A phenylalanine, set in a loop just beyond a pair of aspartates and a proline, is the landmark of this site on a DUF4258 domain-containing protein from the Terrabacteria group. The binder is an antibody Fv. All structures here are generated by a model, and every effect on binding is predicted from them, not measured.

Target sequence: MYYDRLVLSARFLRDIVSADFTPQDSRDILQALRVLDGQDDTPFVAVHRLEGDRTGAFAAEVSPTVRVTFEHLDGGQLQMLTCEKLA

Starting Fv: VH: EVQLLESGGDLIQPGGSLRLSCAASGVTDDDYSDSWVRQAPGKGLEWVSIIRTKGKIYYADSVKGRFTISRDNSKNTLYLQMHSLRAEDTAVYYCARGSRFTTESVWGKGTTVTVSS VL: DIVMTQSPSFLSASVGDRVTITCRASQGINRALAWYQQKPGKAPKLLIQAASALQSGVPSRFSGSGSGTEFTLTISSLQPEDFATYYCQQLYLIPATFGQGTKVEIK

Structure prediction before any mutation:
Amino acid sequence: MYYDRLVLSARFLRDIVSADFTPQDSRDILQALRVLDGQDDTPFVAVHRLEGDRTGAFAAEVSPTVRVTFEHLDGGQLQMLTCEKLA
Amino acid sequence: EVQLLESGGDLIQPGGSLRLSCAASGVTDDDYSDSWVRQAPGKGLEWVSIIRTKGKIYYADSVKGRFTISRDNSKNTLYLQMHSLRAEDTAVYYCARGSRFTTESVWGKGTTVTVSS
Amino acid sequence: DIVMTQSPSFLSASVGDRVTITCRASQGINRALAWYQQKPGKAPKLLIQAASALQSGVPSRFSGSGSGTEFTLTISSLQPEDFATYYCQQLYLIPATFGQGTKVEIK
């Protein structure tokens, strides 16, 4: 997987291979990563700061059931932190 | 803190051309997208154009082929070159800036374009 | 294009009222929706992004909810400074279309 502006943490890599994700979830996650990296512009991914997080971590809403979290790194890179299946 | 200031709005005849400018100040290094949004008198907001972080450009169908968005990073200035202006282009034109992820969190005060015989 | 339809287009309310404005998308947009407030003669101000994330400095009486095609902006107790026009904007696909607006006036 080639990304100019993303750093995939060990936790994130472990999360994305969870058996909880359907094949459609996996496609949605990969598409969102291309958008977050800046390879694609659409569909836009809704991004917001996580409330109460003093480190300034962010959530990207990949789909109604999938969320990823990340933090900003120097030089415009993002460290991908978690990938979560929502109820 | 980023501030945006539009200029170049004027009264112009149908078929005319006009270039709007949007000067950004308070900016150092940025991963951002810049947009033009317009509002006709007494009407709602209409998305016009965006130039994305890596320079990809998109237009509303109503302005494609007539309007050109551009950005001069050395001057921290966004432009909207308008050609073949029509009465329905009459509006206040806002420039707006978001990060590469957030929507238009910073807005200019607007510049008024009036297209009238 | 994704059509955004706000309801109502106009409402009259009293200070202290609970106000609810809805925004419906013509197709699913996940949570990619923003709400703006605009007062006469001024630029729009971002209130809420990602359907429910309140912008810094926005009073807590403002809240947003929804996902998919149905979204709401709620003002729990309307204040005099809240009389304005409110817009939703979808941020899922280009063009990033706005709703037609909801004008909130004092009764």

Numbering is sequential along each chain. At the outset the landmark, target Phe44, meets heavy Arg52, light Tyr92 and light Ile94. In CDR-H3, heavy Phe101 rests on a hydrophobic patch of target Leu36, Val47, Phe70 and Leu78. Each candidate is built from, and compared with, the best design so far, called the incumbent.

## Candidate 1

Heavy p.Ser99Asn/p.Arg100Val is computed to be unfavorable. Heavy Ser99 has no stable contact, but heavy Arg100 lies against target Arg5 and Leu78 and hydrogen-bonds to the backbone of target Leu36 and Gly76. A valine side chain cannot donate such bonds, a possible cause, although the candidate cannot be placed reliably on the target.

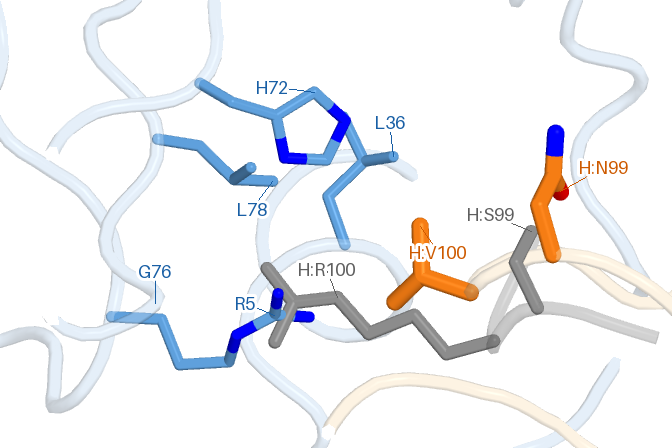
Heavy p.Ser99Asn/p.Arg100Val near target Arg5, Leu36, Gly76 and Leu78, with old side chains gray, new ones orange and target residues blue. Each close-up shows one of several predicted models, with close polar atoms joined by dashes; a bond that most other predictions lack is treated as absent in the text.

## Candidate 2

Heavy p.Arg100Lys/p.Phe101Thr is expected to hurt greatly. Lysine keeps the charge but lacks arginine's branched hydrogen-bonding group, while threonine removes the ring from the target's hydrophobic patch. No dependable complex emerges, and the two effects cannot be separated.

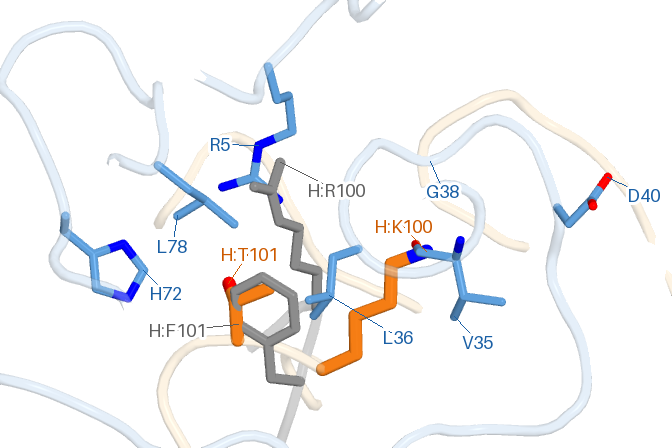
Heavy p.Arg100Lys/p.Phe101Thr near target Val35, Leu36, His72 and Leu78.

## Candidate 3

Heavy p.Arg100Gln with light p.Ala53Leu is expected to give a much weaker binder. Glutamine is shorter than arginine and may miss the target backbone, while leucine adds bulk where light Ala53 meets target His48. Both readings are tentative because the binding geometry is uncertain.

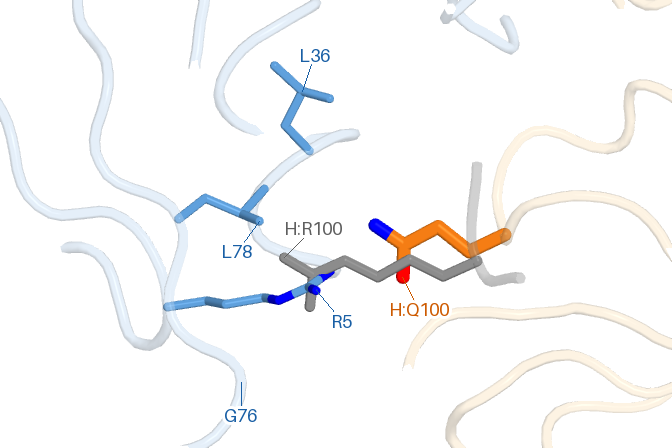
Heavy p.Arg100Gln near target Arg5, Leu36, Gly76 and Leu78.

## Candidate 4

Heavy p.Asp31Tyr/p.Lys56His with light p.Arg31Asn is computed to be strongly unfavorable. In the incumbent, heavy Asp31 forms a salt bridge with target Arg5, heavy Lys56 grazes target Asp41, and light Arg31 lies against target Glu61. Each substitution removes a complementary charge, a plausible cost, though the new contacts remain unresolved.

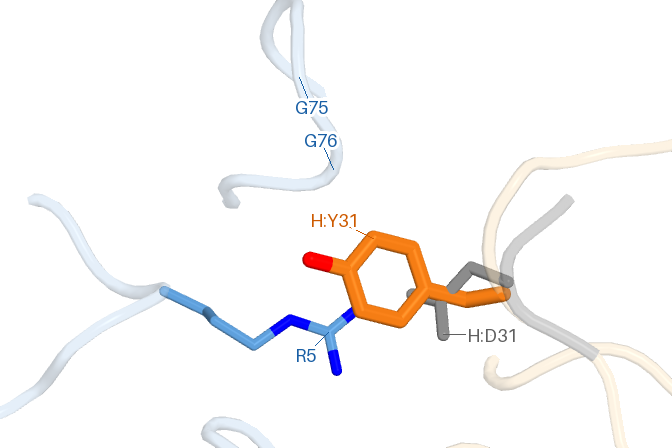
Heavy p.Asp31Tyr, overlaid on the incumbent's pose, near target Arg5, Gly75 and Gly76.

## Candidate 5

Heavy p.Phe101Thr with light p.Ala32Asn is expected to hurt. The ring leaves the hydrophobic patch, and a larger polar residue replaces an alanine that skims target Ala46. Without a trustworthy arrangement of the complex, the cause stays open.

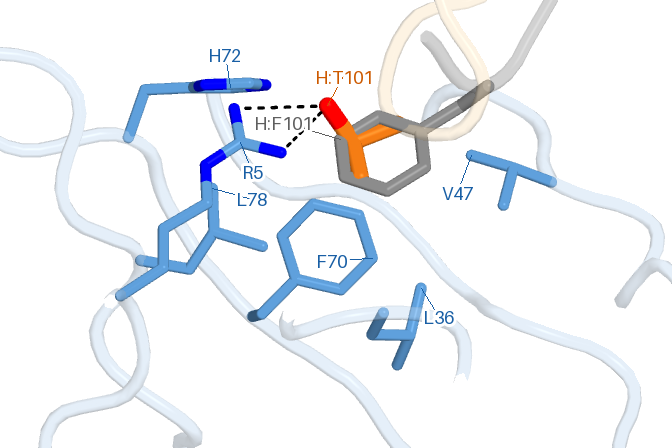
Heavy p.Phe101Thr near target Leu36, Val47, Phe70 and Leu78.

## Candidate 6

Heavy p.Arg100Asn with light p.Asn30Tyr is computed to be highly unfavorable. Asparagine lacks the reach of heavy Arg100, and tyrosine replaces an amide at a position hydrogen-bonded to the backbone of target Val62. Both polar attachments may be lost, but no convincing pose is available to confirm this.

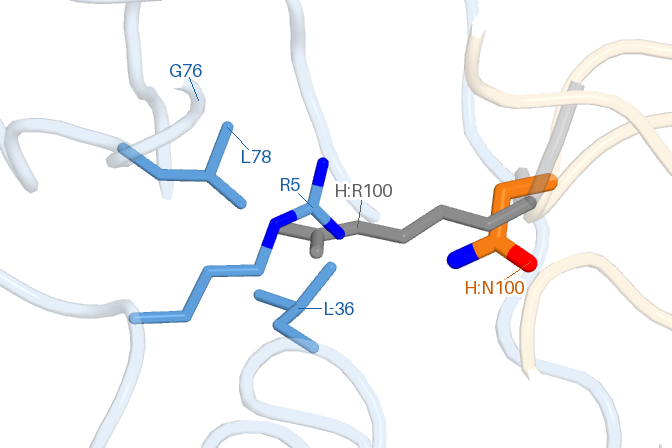
Heavy p.Arg100Asn near target Arg5, Leu36, Gly76 and Leu78.

## Candidate 7

Heavy p.Phe101Thr with light p.Arg31Lys is expected to help, and the pair is carried forward. The Fv shifts: heavy Thr101 leaves target Leu36 and Val47, keeps Phe70 and Leu78, and hydrogen-bonds through its backbone to target His72. Light Lys31 stays on target Glu61, though near the like-charged Arg67. Heavy Arg100 moves away from target Arg5, gaining a salt bridge to target Asp41 and a bond to the Asp40 backbone. Since the same threonine appears in earlier unfavorable pairs, the gain probably depends on this rearrangement.

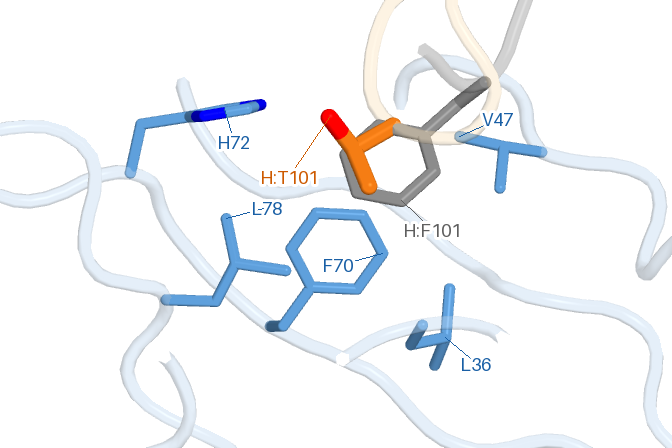
Heavy p.Phe101Thr near target Phe70, His72 and Leu78.

## Candidate 8

Heavy p.Lys54Ser with light p.Leu93Ile is expected to bind much more weakly. Heavy Lys54 forms a salt bridge with target Asp4, whereas serine finds no lasting partner. Light Ile93 keeps target Thr42 but loses Pro43, and light Ile94 loses target Thr42. Reduced charge pairing and looser loop packing may both contribute.

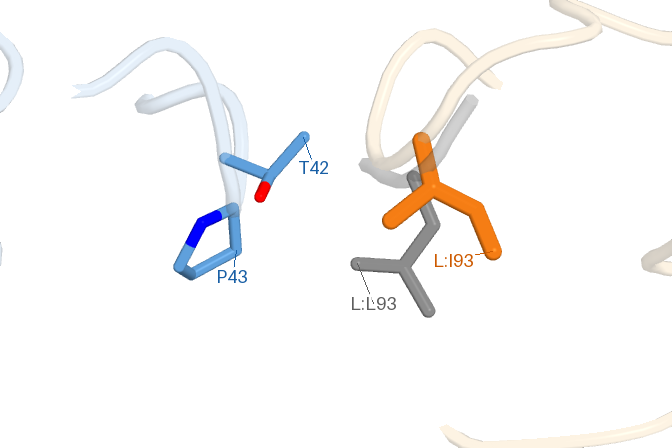
Light p.Leu93Ile near target Thr42 and Pro43.

## Candidate 9

Heavy p.Lys54Glu/p.Thr103Val is computed to be unfavorable. Charge reversal trades the bridge to target Asp4 for likely repulsion from target Asp41, and valine loses the threonine's contact with target His48. Heavy Arg100 also releases target Asp40 and Asp41. This acidic region appears poorly suited to glutamate.

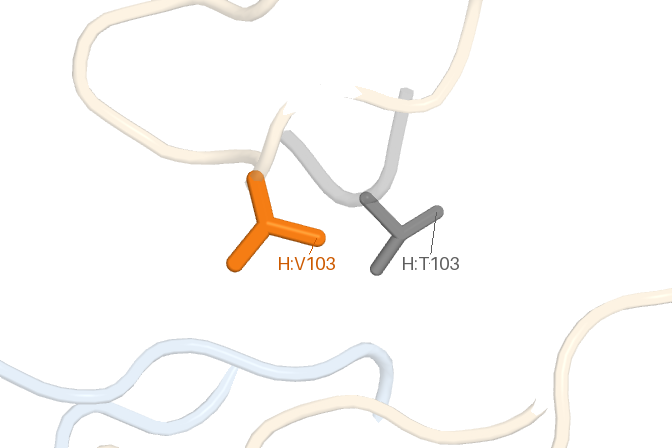
Heavy p.Thr103Val, with the old binder overlaid on the new pose and no target residue near enough to draw.

## Candidate 10

Heavy p.Thr103Gly/p.Glu104Asp is expected to make a much stronger binder, which becomes the incumbent. Glycine gives up packing against target His48 and only brushes Val47, but heavy Asp104 forms a salt bridge with target Arg49, where glutamate had no persistent contact. Glycine's flexibility may help position the shorter acid, although neither substitution is tested alone.

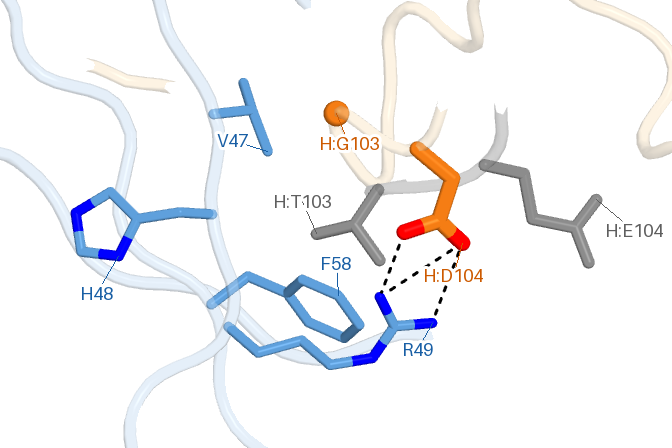
Heavy p.Thr103Gly/p.Glu104Asp near target Val47, His48, Arg49 and Phe58.

## Candidate 11

Light p.Asn30Tyr/p.Leu91Ile is expected to hurt substantially. Tyrosine lies against target Ser63 and Pro64 but forfeits the bond to the Val62 backbone. Isoleucine engages target Phe44 more fully as heavy Arg52 leaves it. With polar contacts also gained at target Asp41, these exchanges do not readily explain so large a penalty.

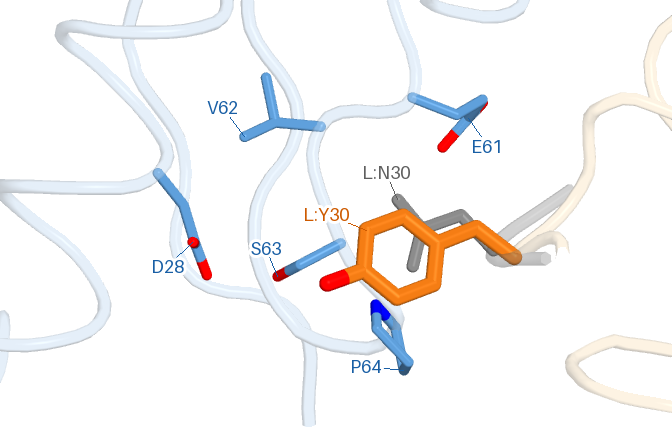
Light p.Asn30Tyr near target Val62, Ser63 and Pro64.

## Candidate 12

Heavy p.Arg100Lys with light p.Ala96Ser is expected to yield a weaker binder. Lysine keeps arginine's bond to the backbone of target Val35 but loses target Leu36, Asp40 and Asp41; serine merely grazes target Phe44. Positive charge alone seems insufficient to reproduce the arginine's network.

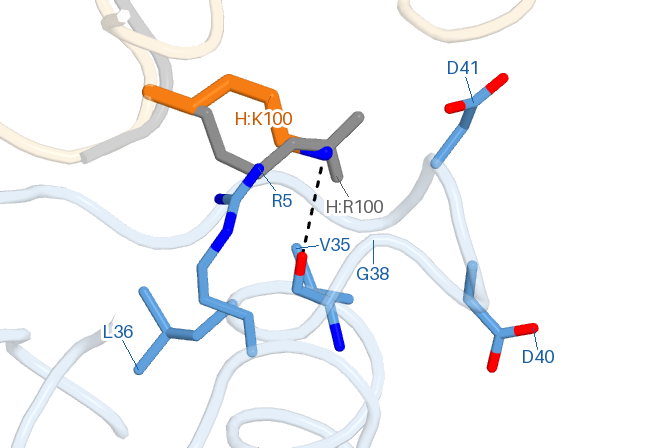
Heavy p.Arg100Lys near target Val35, Leu36, Asp40 and Asp41.

## Candidate 13

Heavy p.Gly103Gln with light p.Lys31Gln/p.Leu91Asn is computed to be markedly unfavorable. Heavy Gln103 gains target His48 and a bond to the Arg49 backbone, and light Asn91 settles against target Phe44. However, light Gln31 loses the salt bridge to target Glu61, and heavy Arg100 loses its own to target Asp41. The missing charge pairs probably outweigh the additions.

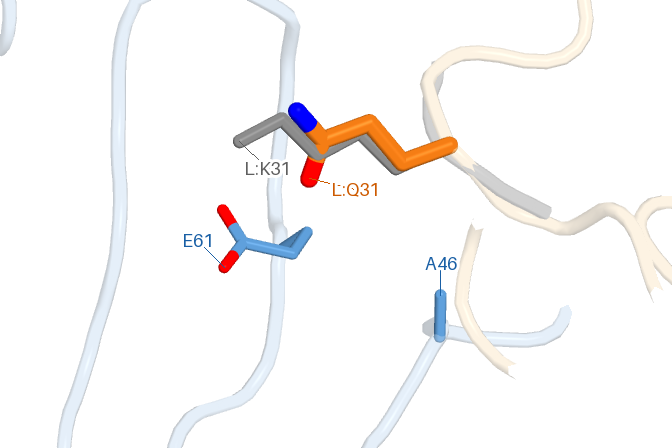
Light p.Lys31Gln near target Ala46 and Glu61.

## Candidate 14

Heavy p.Ser33Asn/p.Arg52Thr is computed to be favorable, and both substitutions are retained. Unlike serine, heavy Asn33 reaches target Pro43, resting against it and bonding to its backbone. Heavy Thr52 exchanges arginine's salt bridge with target Asp41 for a hydrogen bond, and contacts target Pro43 instead of Phe44. The smaller residue may let this loop sit closer.

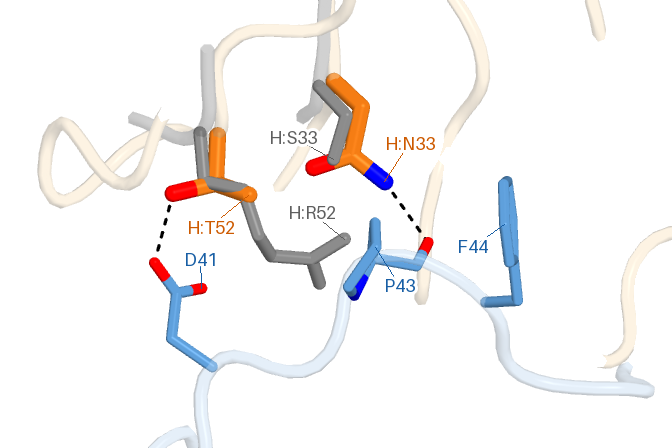
Heavy p.Ser33Asn/p.Arg52Thr near target Asp41, Pro43 and Phe44.

## Candidate 15

Heavy p.Arg100Val with light p.Ala32Asn/p.Leu91Asn is computed to be roughly neutral, so the incumbent stands. Valine loses arginine's bonds to the backbone of target Val35, Asp40 and Thr42, and light Asn91 loosens from target Phe44. Meanwhile, light Asn32 and Tyr92 gain bonds to the backbone of that phenylalanine, which may compensate.

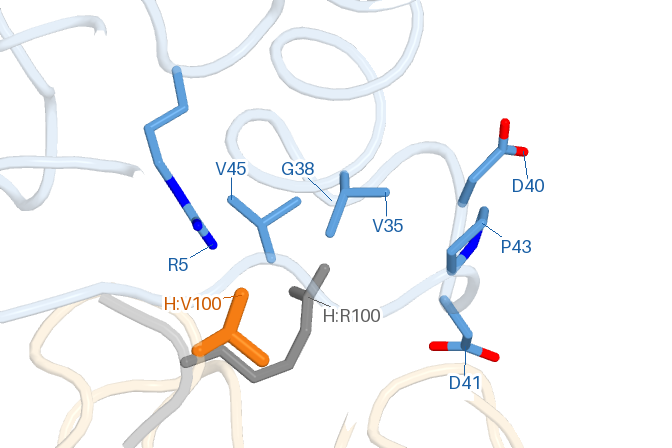
Heavy p.Arg100Val near target Val35, Asp40, Asp41 and Val45.

## Candidate 16

Heavy p.Asn33Ser/p.Lys54Arg with light p.Lys31Tyr is expected to hurt severely. Serine abandons target Pro43, and heavy Arg54 keeps target Gly38 but loses Asp41. Light Tyr31 gains target Pro64 at the price of the salt bridge to Glu61. Any of these losses could contribute.

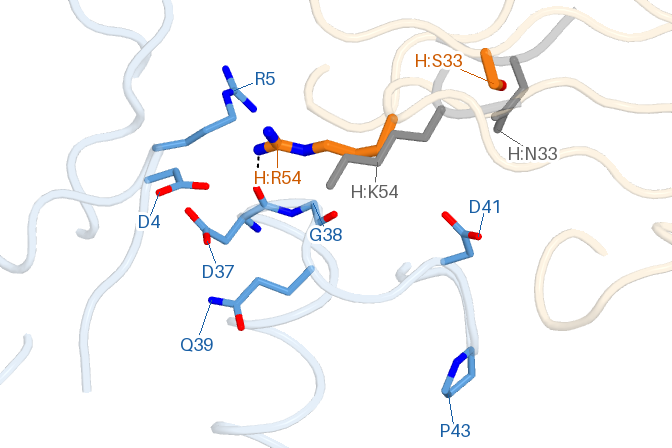
Heavy p.Asn33Ser/p.Lys54Arg near target Gly38, Asp41 and Pro43.

## Candidate 17

Heavy p.Thr53Arg/p.Ser99Asn with light p.Ala32Asn is expected to produce a stronger binder and replaces the incumbent. Direct contacts explain little: heavy Arg53 only skims target Asp41, as threonine did, heavy Asn99 remains unengaged, and light Asn32 just reaches target Ala46. The benefit may be indirect, since heavy Asn33 gains a bond to the backbone of target Thr42, heavy Ile50 meets target Pro43, and light Lys31 meets target Pro64.

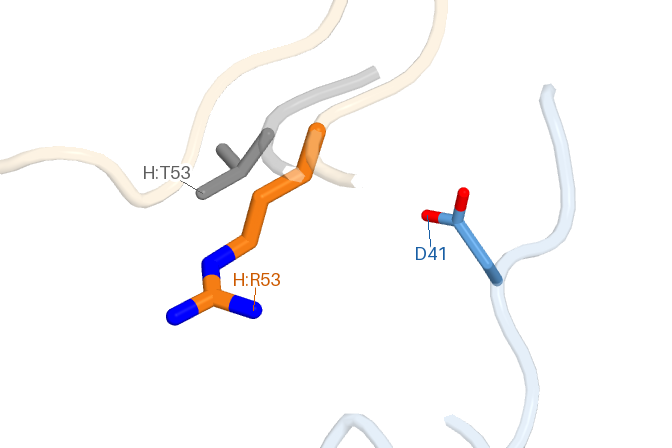
Heavy p.Thr53Arg near target Asp41.

## Candidate 18

Heavy p.Arg53Tyr/p.Arg100Gln with light p.Asn30Phe is computed to be strongly unfavorable. Tyrosine gains bonds to the backbone of target Val35 and Gly38, and phenylalanine spreads across target Val62 to Pro64. Yet glutamine loses arginine's polar network with target Asp40, Asp41 and Thr42, while heavy Asn33 and Ile50 release the same loop. The new contacts apparently cannot replace that hold.

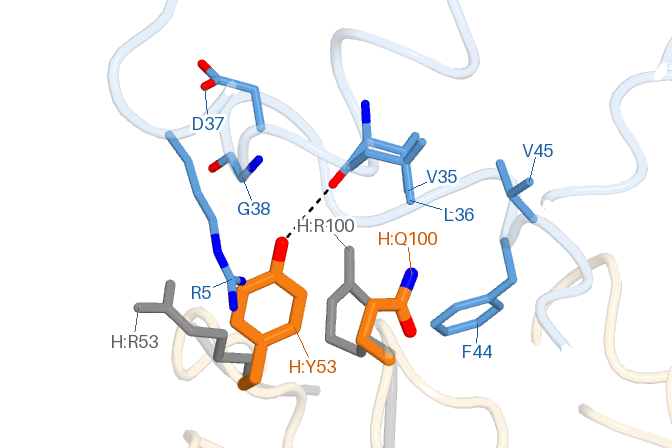
Heavy p.Arg53Tyr/p.Arg100Gln near target Val35, Gly38, Phe44 and Val45.

## What the target asks of a binder

Candidate 17 is the best overall and is expected to be a much stronger binder than the starting Fv, with a confidently modelled interface. It carries heavy p.Ser33Asn/p.Arg52Thr/p.Thr53Arg/p.Ser99Asn/p.Phe101Thr/p.Thr103Gly/p.Glu104Asp and light p.Arg31Lys/p.Ala32Asn.

Final Fv: VH: EVQLLESGGDLIQPGGSLRLSCAASGVTDDDYNDSWVRQAPGKGLEWVSIITRKGKIYYADSVKGRFTISRDNSKNTLYLQMHSLRAEDTAVYYCARGNRTTGDSVWGKGTTVTVSS VL: DIVMTQSPSFLSASVGDRVTITCRASQGINKNLAWYQQKPGKAPKLLIQAASALQSGVPSRFSGSGSGTEFTLTISSLQPEDFATYYCQQLYLIPATFGQGTKVEIK

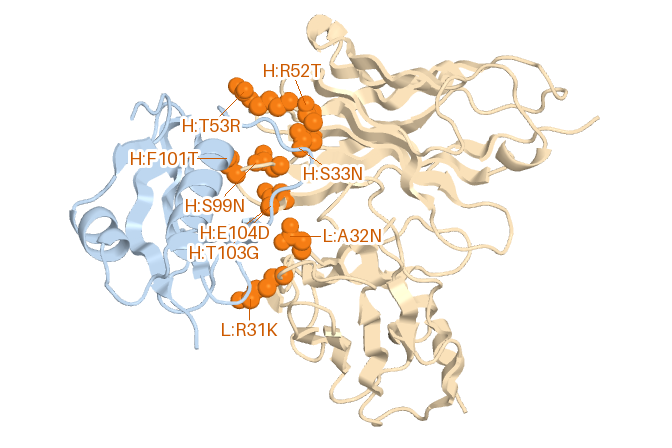
The final complex, with the target pale blue, the binder pale orange and side chains that differ from the start as orange spheres.

The predictions favor a polar grip on the target loop from Gly38 to Val45. Heavy Arg100 supplies charge and backbone hydrogen bonds, supported by compact polar residues at heavy 33 and 52 and lysine at heavy 54. Nonpolar surfaces from heavy Ile50 and Tyr58 and light Leu91, Ile94 and Ala96 cover target Pro43 and Phe44.

On the target's strands, they favor complementary charges: heavy Asp104, preceded by glycine, for target Arg49, and light Lys31 for target Glu61. Threonine suffices at heavy 101 in the shifted pose, beside target His72 and Leu78.

The predictions discourage an acid at heavy 54, neutral residues at light 31, aromatics at light 30, and replacing heavy Arg100 without compensating contacts. Because every candidate combines substitutions, these preferences are inferences that may depend on the surrounding residues.